# A minibinder against an iron-dependent repressor domain

The target is a bacterial protein containing the metal binding and dimerisation domain of an iron-dependent repressor: MKKDLHSFSDVWKSFDSQPLTHSMAHYLLAISELRHERGYARITDVAKRLGITKGAASIALKAMREKKFIKEDENRMLFLTQRGIRAAKNISGSRAALLKFIHEVLGIEENIALEDACKIEHLISRTTTDMLVRFTRFIVNNPLGSELISKFKCSRKSYSS

The starting design is an 89-residue minibinder: SDDERMVMLLFRLEDMLYRFGKKGEYTRRSLRRYFRLYKELDRLAKKHGDDRILFKLDYYDVLYRHIFKNKERKIYRDFRRYTRRRKRR

Structure prediction before any mutation:
Amino acid sequence: MKKDLHSFSDVWKSFDSQPLTHSMAHYLLAISELRHERGYARITDVAKRLGITKGAASIALKAMREKKFIKEDENRMLFLTQRGIRAAKNISGSRAALLKFIHEVLGIEENIALEDACKIEHLISRTTTDMLVRFTRFIVNNPLGSELISKFKCSRKSYSS
Amino acid sequence: SDDERMVMLLFRLEDMLYRFGKKGEYTRRSLRRYFRLYKELDRLAKKHGDDRILFKLDYYDVLYRHIFKNKERKIYRDFRRYTRRRKRR
């Protein structure tokens, strides 16, 4: 069996293999767009925007309310919670951070870094992933960190002559 | 709020990238819309110092380059010019 180690298609497999996260994103997007356009979002408006029945939308939105990603006020208007906003911002965030770490910190070629980020993002624990994301943001955005990265990369070249 | 708008833009950009790459579905109009939404998200993320979103924009740049690398000269030019300026700021 030929193994496709360099295929860019692995990026899209992650999109397809996370149906709950992708489906959840569509609902959060619909709510965000309706609130931007009209100032409010109701279940019936979400259902119409997504081209689904009110019943289907109600079931999905109930699940999202139970996960604390959205809330409903006394007038049955839908809002994103801070938890929902953070979750939305973190979708594919592990891949983005892994890519940045592998490419910019470790100095690995961009295509290889992207492939490795796609392979890794689902294989390590949530705890490790969260800390890796935090560490990468910290060191990349810190002037001392950037200098240290540069020194690390230059140290590999000292032996090539 | 700016947070809700950033979430909206983020999801829209990802959906567009999926359509461009996985489905091969794009038009001149959708590419212009992608650039407009990308620029707005970059502005909001910089305004709020939102490094998570800035990292995602860097990731989107990589995806976009891979999707259009064989079409670079005709489609990519305006986007590449913008992303070079973004990183200088």

The site is mostly helical. Binder helix 1 lies across a greasy patch formed by target L28, L29, I85, A88 and I91. Binder helix 3 runs along target R95, A96 and L99, with target K89, K100, E110 and R137 supplying charges nearby.

All structures and binding effects here are computed, and none is measured. Each mutant is built on the current lead, the best design up to that point, and compared with it.

## Helix 1 and the greasy patch

The first mutant is R5->Y, at a helix 1 position that rests against target H36. Predicted affinity goes up, and the mutant becomes the current lead. Y5 keeps the same partner, while binder V7 gains contact with target K89. A flat aromatic ring may suit the histidine better than a flexible, charged arginine does.

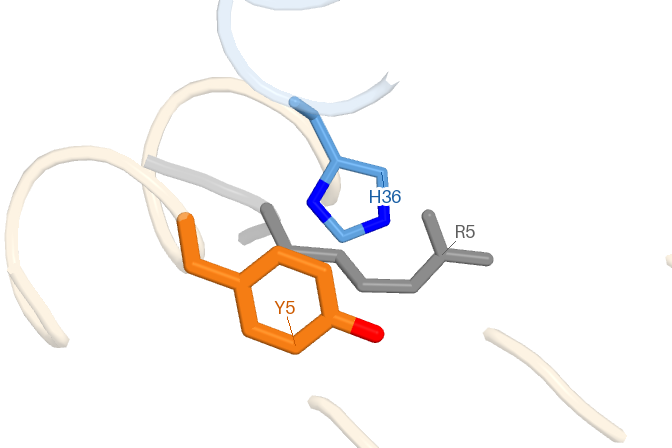
R5->Y beside target H36, with the old side chain in gray, the new one in orange and target residues in blue. In every panel, a dashed line is a polar contact in that particular model; a bond that most other predictions lack is treated as absent in the text.

F11->L changes a helix 1 residue nestled among target A25, L28, L29, A88 and I91. Next to the current lead, this mutant is predicted to bind far better, and the swap is kept. L11 touches only target L28, L29 and A88, but binder R12 now reaches target L29 and binder Y18 reaches target H22. The smaller side chain probably lets the helix settle more comfortably.

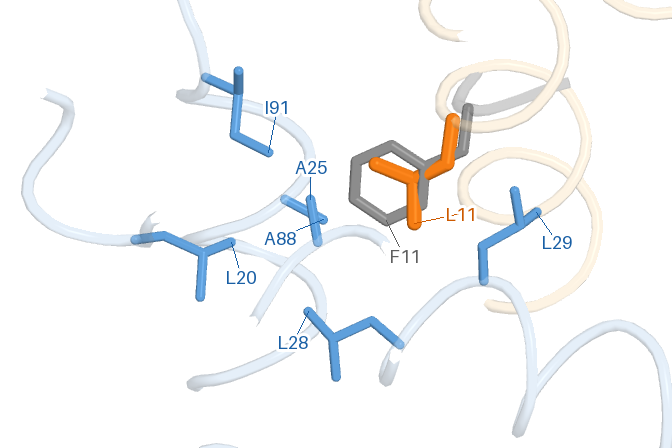
F11->L among target L20, A25, L28, L29, A88 and I91.

## Contacts along helices 1 and 3

One mutant combines L11->V, E14->G, I53->L and V62->F. In the lead, L11 fills the greasy patch, E14 touches target F15, I53 meets target K89, and V62 lies on target L99 and E110. The model has it binding far worse, so the lead stands. V11 touches target A25 and L29 but loses L28 and A88, and G14 has no lasting contact. L53 keeps its partner, and F62 adds target L114. An underfilled patch or a helix loosened by glycine could be responsible, though the swaps cannot be separated.

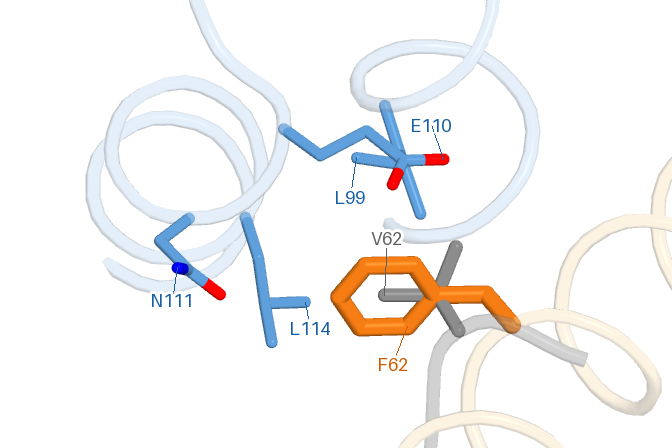
V62->F with target L99, E110, N111 and L114.

D3->E lengthens a helix 1 acid that touches target I85 and forms a salt bridge with target K89. This mutant is expected to bind as well as the current lead, and is not kept. E3 preserves both interactions and leans on the lysine too, while binder E4, V7 and I53 each lose a contact. Either acid seems to serve.

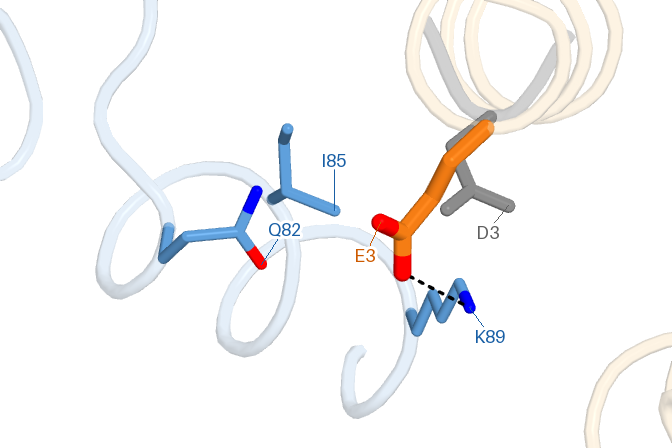
D3->E near target Q82, I85 and K89.

D3->E returns with E14->K and E25->R. D3 pairs with target K89, E14 touches target F15, and E25 sits in a loop without a regular partner. Predicted binding is indistinguishable from that of the lead, which stays. E3 holds the salt bridge, K14 hydrogen-bonds to target H22 and touches target I91, and R25 remains free. Contacts lost by binder E4, V7 and Y18 may offset the gains.

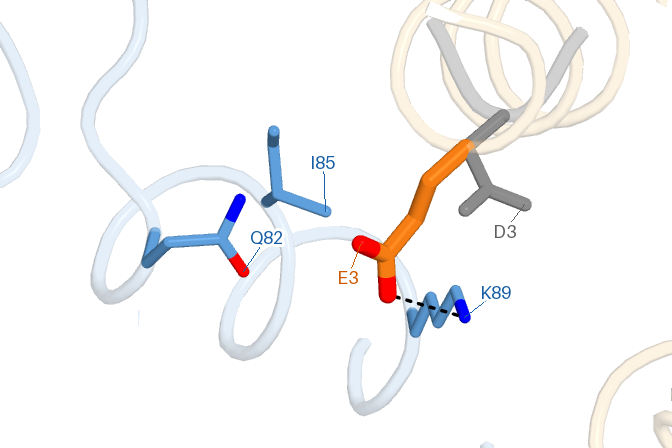
D3->E in the combined mutant, near target Q82, I85 and K89.

R65->N replaces a helix 3 arginine that forms a salt bridge with target E110. Predicted affinity stays about the same, and the swap is dropped. N65 finds no lasting partner, so the bridge apparently adds little, as is common for charge pairs exposed to water.

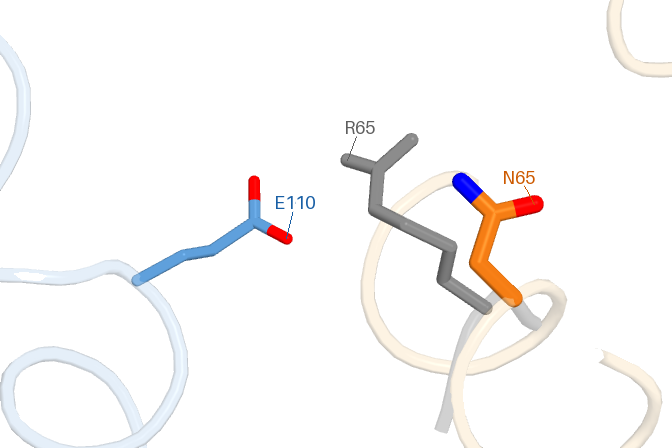
R65->N beside target E110.

The next mutant carries D3->M, Y59->A and K87->G. D3 pairs with target K89, and K87 on helix 4 only grazes target E104. Y59 on helix 3 hydrogen-bonds to target R95 and lies against it and target A96, L99 and L114. Next to the current lead, the mutant is predicted to bind far worse and is discarded. M3 loses the salt bridge, G87 has no stable contact, and A59 retains only target A96. Removing the well-packed ring is the likeliest cause, although the other swaps may contribute.

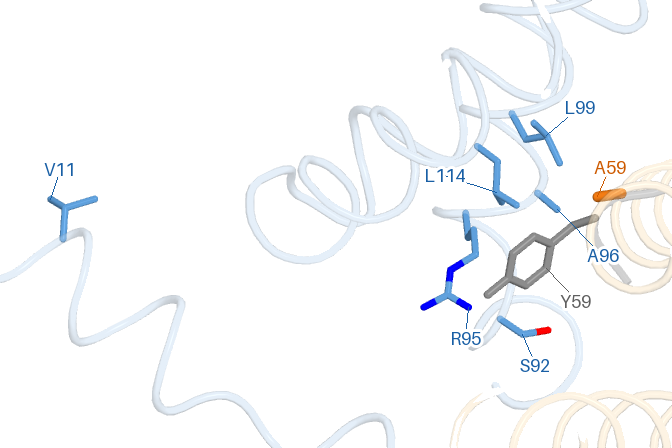
Y59->A among target V11, S92, R95, A96, L99 and L114.

V7->Y, D50->I, R52->H and R65->H come together. V7 fits against target I85, A88 and K89, and loop residue D50 pairs with that lysine. R52 hydrogen-bonds to target N90 and pairs with target D130, while R65 pairs with target E110. This mutant is predicted to bind far worse, leaving the lead unchanged. The model cannot place it reliably, so its contacts are unknown. Crowding at position 7 and lost charge pairs are both plausible reasons.

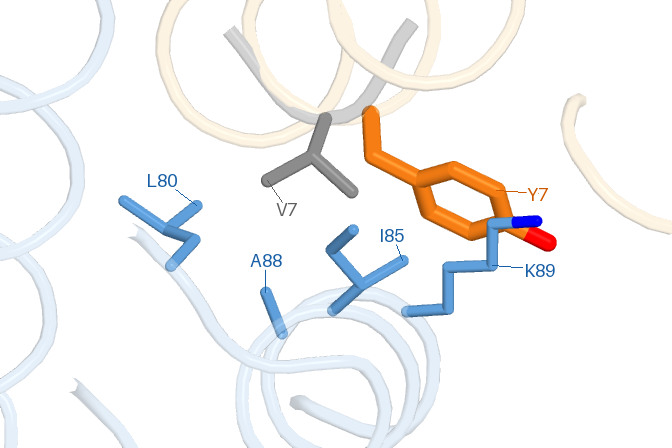
V7->Y, with the mutant laid onto the lead's pose, near target L80, I85, A88 and K89.

## The edges of the site

V62->S puts a small polar residue where valine touches target L99 and E110. The mutant is modelled to bind about as well as the current lead and is not adopted. S62 gives up the leucine but hydrogen-bonds to the glutamate, plausibly an even trade.

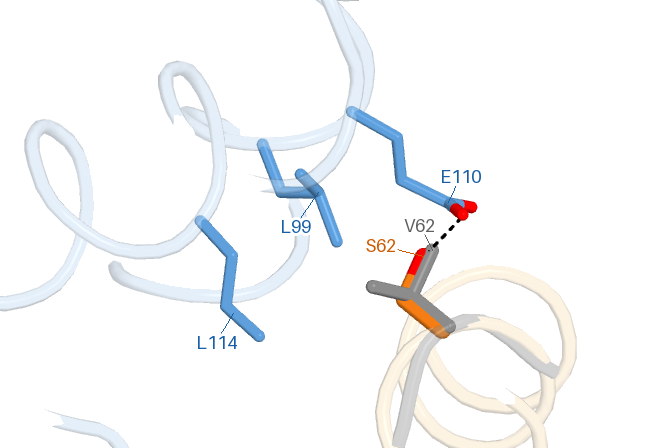
V62->S with target L99, E110 and L114.

Y18->E replaces a helix 1 ring that lies against target W12 and H22. Predicted binding is probably no different, so the lead stays. E18 hydrogen-bonds to target H22, and both it and binder K22 lose touch with target W12. Packing on that tryptophan appears dispensable.

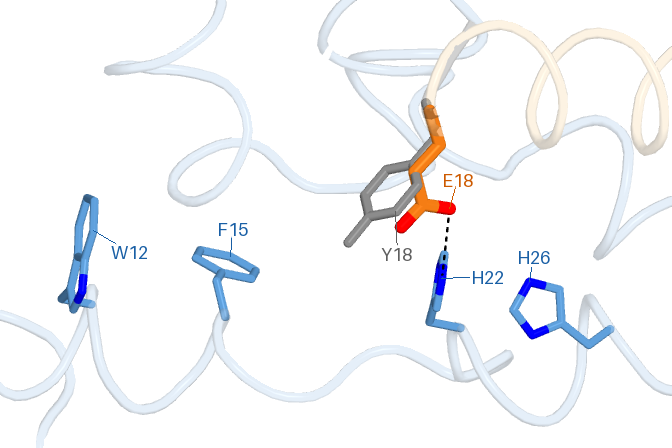
Y18->E near target W12, F15, H22 and H26.

## The middle of both helices

Another mutant combines L10->V, Y59->F and R65->A. L10 brushes target A88 and K89, Y59 packs around target R95 and hydrogen-bonds to it, and R65 pairs with target E110. Predicted affinity goes down, and the swaps are dropped. V10 only skims target A88, and A65 loses its bridge. F59 keeps the packing and adds target S92, but cannot make the hydrogen bond. Since R65->N was neutral, suspicion falls on the missing hydroxyl or the smaller residue 10.

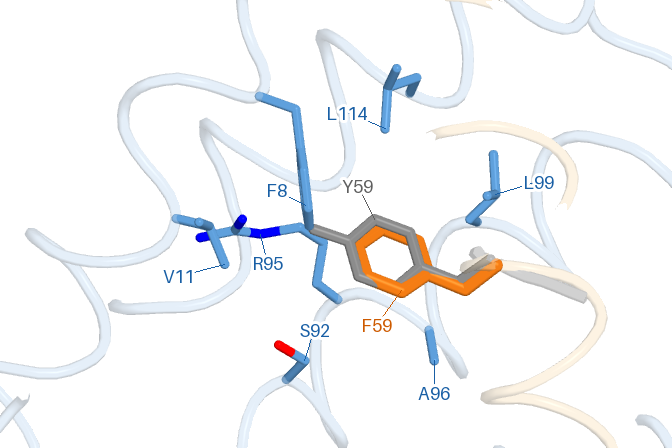
Y59->F among target F8, V11, S92, R95, A96, L99 and L114.

R52->P, F55->W and Y59->R all alter helix 3. R52 engages target N90 and D130, F55 touches target A97, K100, V133, T136 and R137, and Y59 sits against target R95. Compared with the current lead, predicted binding is far worse, and nothing is kept. No dependable binding arrangement emerges. Proline could distort the helix, tryptophan could crowd its site, and arginine could repel target R95.

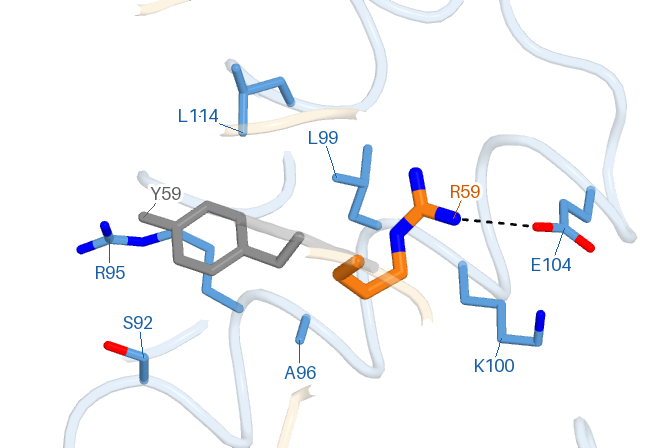
Y59->R near target S92, R95, A96, L99, K100, E104 and L114.

E14->F, F55->I and K56->N are tried together. E14 touches target F15, F55 spreads between target K100 and R137, and K56 hydrogen-bonds to the backbone of target I91. The mutant is predicted to bind better and becomes the current lead. F14 lies against target W12 and I91, and I55 against target A96, K100, V133 and R137. N56 hydrogen-bonds to target S92 and the backbone of target K89, and binder Y59 also reaches that serine. Extra nonpolar contact and a closer fit of helix 3 may both help, but no swap can be credited alone.

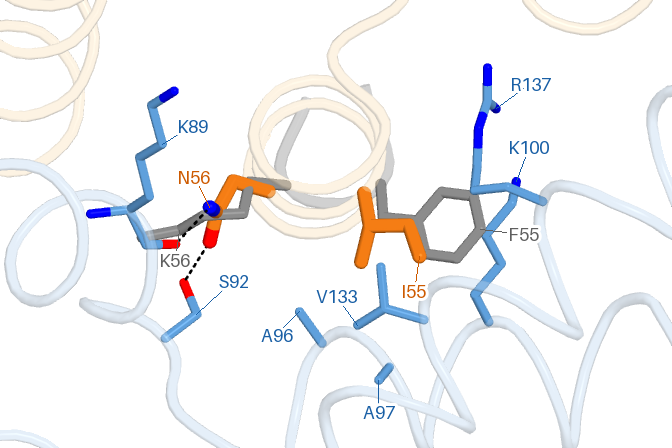
F55->I and K56->N with target K89, S92, A96, A97, K100, V133 and R137.

L11->F restores the original residue where leucine now touches target L28, L29, A88 and I91. The mutant is expected to be a far worse binder than the current lead, so leucine stays. F11 keeps those partners and adds target L20 and A25. As in the earlier comparison, the ring touches more yet fares worse, suggesting that it is too bulky here.

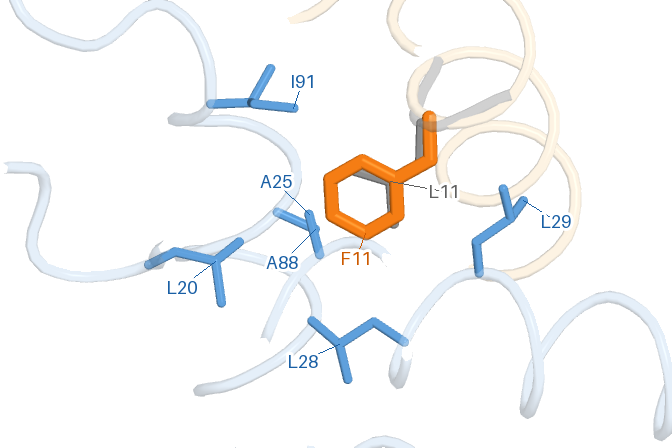
L11->F among target L20, A25, L28, L29, A88 and I91.

## The flanks and the start of helix 3

This mutant carries R12->M, D51->S and Y60->A. R12 touches target L29 and pairs with target E33, D51 pairs with target R137, and Y60 grazes target I91 and S92. Predicted binding is about level with that of the lead, which is retained. M12 rests on both of the arginine's partners, S51 only brushes target V133 and R137, and A60 has no lasting contact. Neither salt bridge seems essential, though methionine packing may compensate.

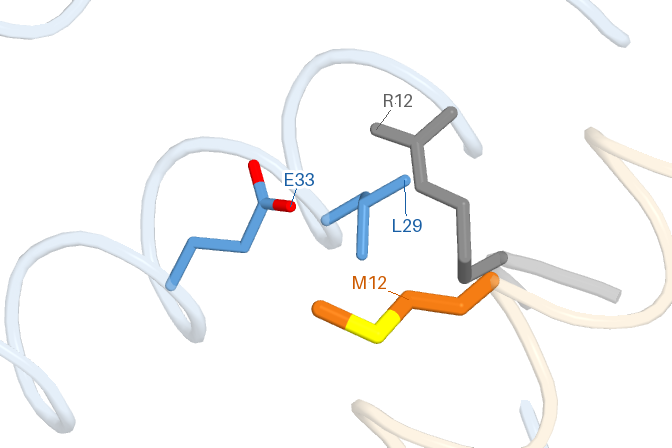
R12->M beside target L29 and E33.

R52->Y comes with Y60->F, N70->G and R73->S. R52 touches target K89, N90 and V133 and hydrogen-bonds to the asparagine. Y60 skims target I91 and S92, while loop residues N70 and R73 have no regular partners. Predicted affinity goes up, and all the swaps are kept. Y52 hydrogen-bonds to target D130 and packs against it and target V133, while the other positions gain no contacts. The tyrosine is the most visible explanation, but indirect effects from the rest remain possible.

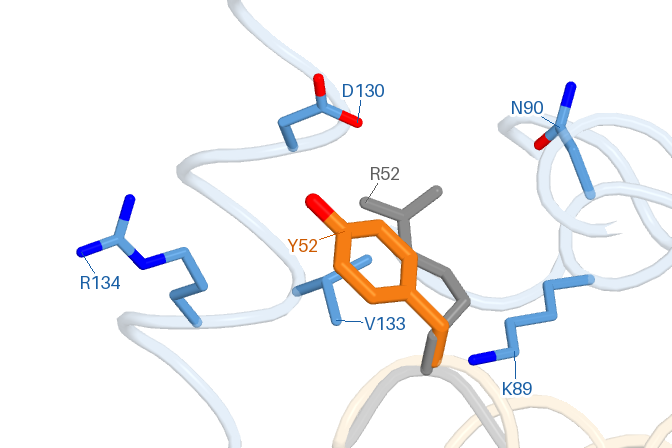
R52->Y near target K89, N90, D130, V133 and R134.

## The resulting design

That last mutant is the best overall, with a confidently modelled interface and far better predicted binding than the start. It carries R5->Y, F11->L, E14->F, R52->Y, F55->I, K56->N, Y60->F, N70->G and R73->S.

Its sequence is: SDDEYMVMLLLRLFDMLYRFGKKGEYTRRSLRRYFRLYKELDRLAKKHGDDYILINLDYFDVLYRHIFKGKESKIYRDFRRYTRRRKRR

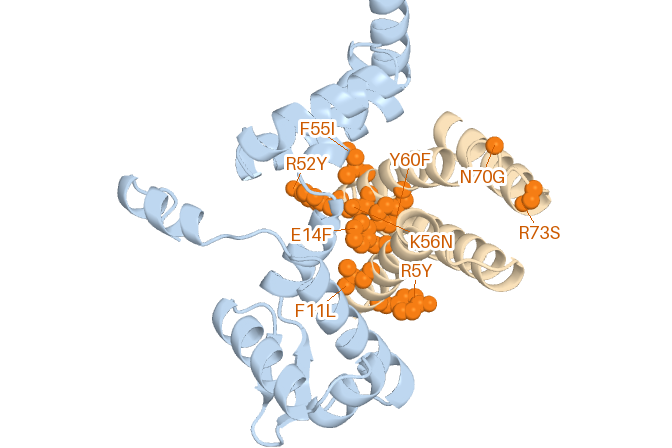
The whole final complex, with the target in pale blue, the binder in pale orange and side chains that differ from the start as orange spheres.

## What this target wants

On helix 1, the predictions most clearly favor leucine over phenylalanine at binder position 11, facing target L28, L29 and A88. They also favor tyrosine at position 5, against target H36.

On helix 3, they support keeping Y59, with its ring on target A96 and L99 and its hydroxyl at target R95. Every mutant replacing it fares worse, though each has other swaps too. Evidence from combinations also favors nonpolar F14 and I55, a short hydrogen-bonding N56 near target S92, and Y52 against target D130 and V133.

Binder positions 18, 62 and 65 tolerate the polar swaps tried alone, and position 3 accepts either acid. The predictions argue against extra bulk at position 11. More tentatively, they disfavor valine there, a large ring at 7, and glycine or proline within the binding helices.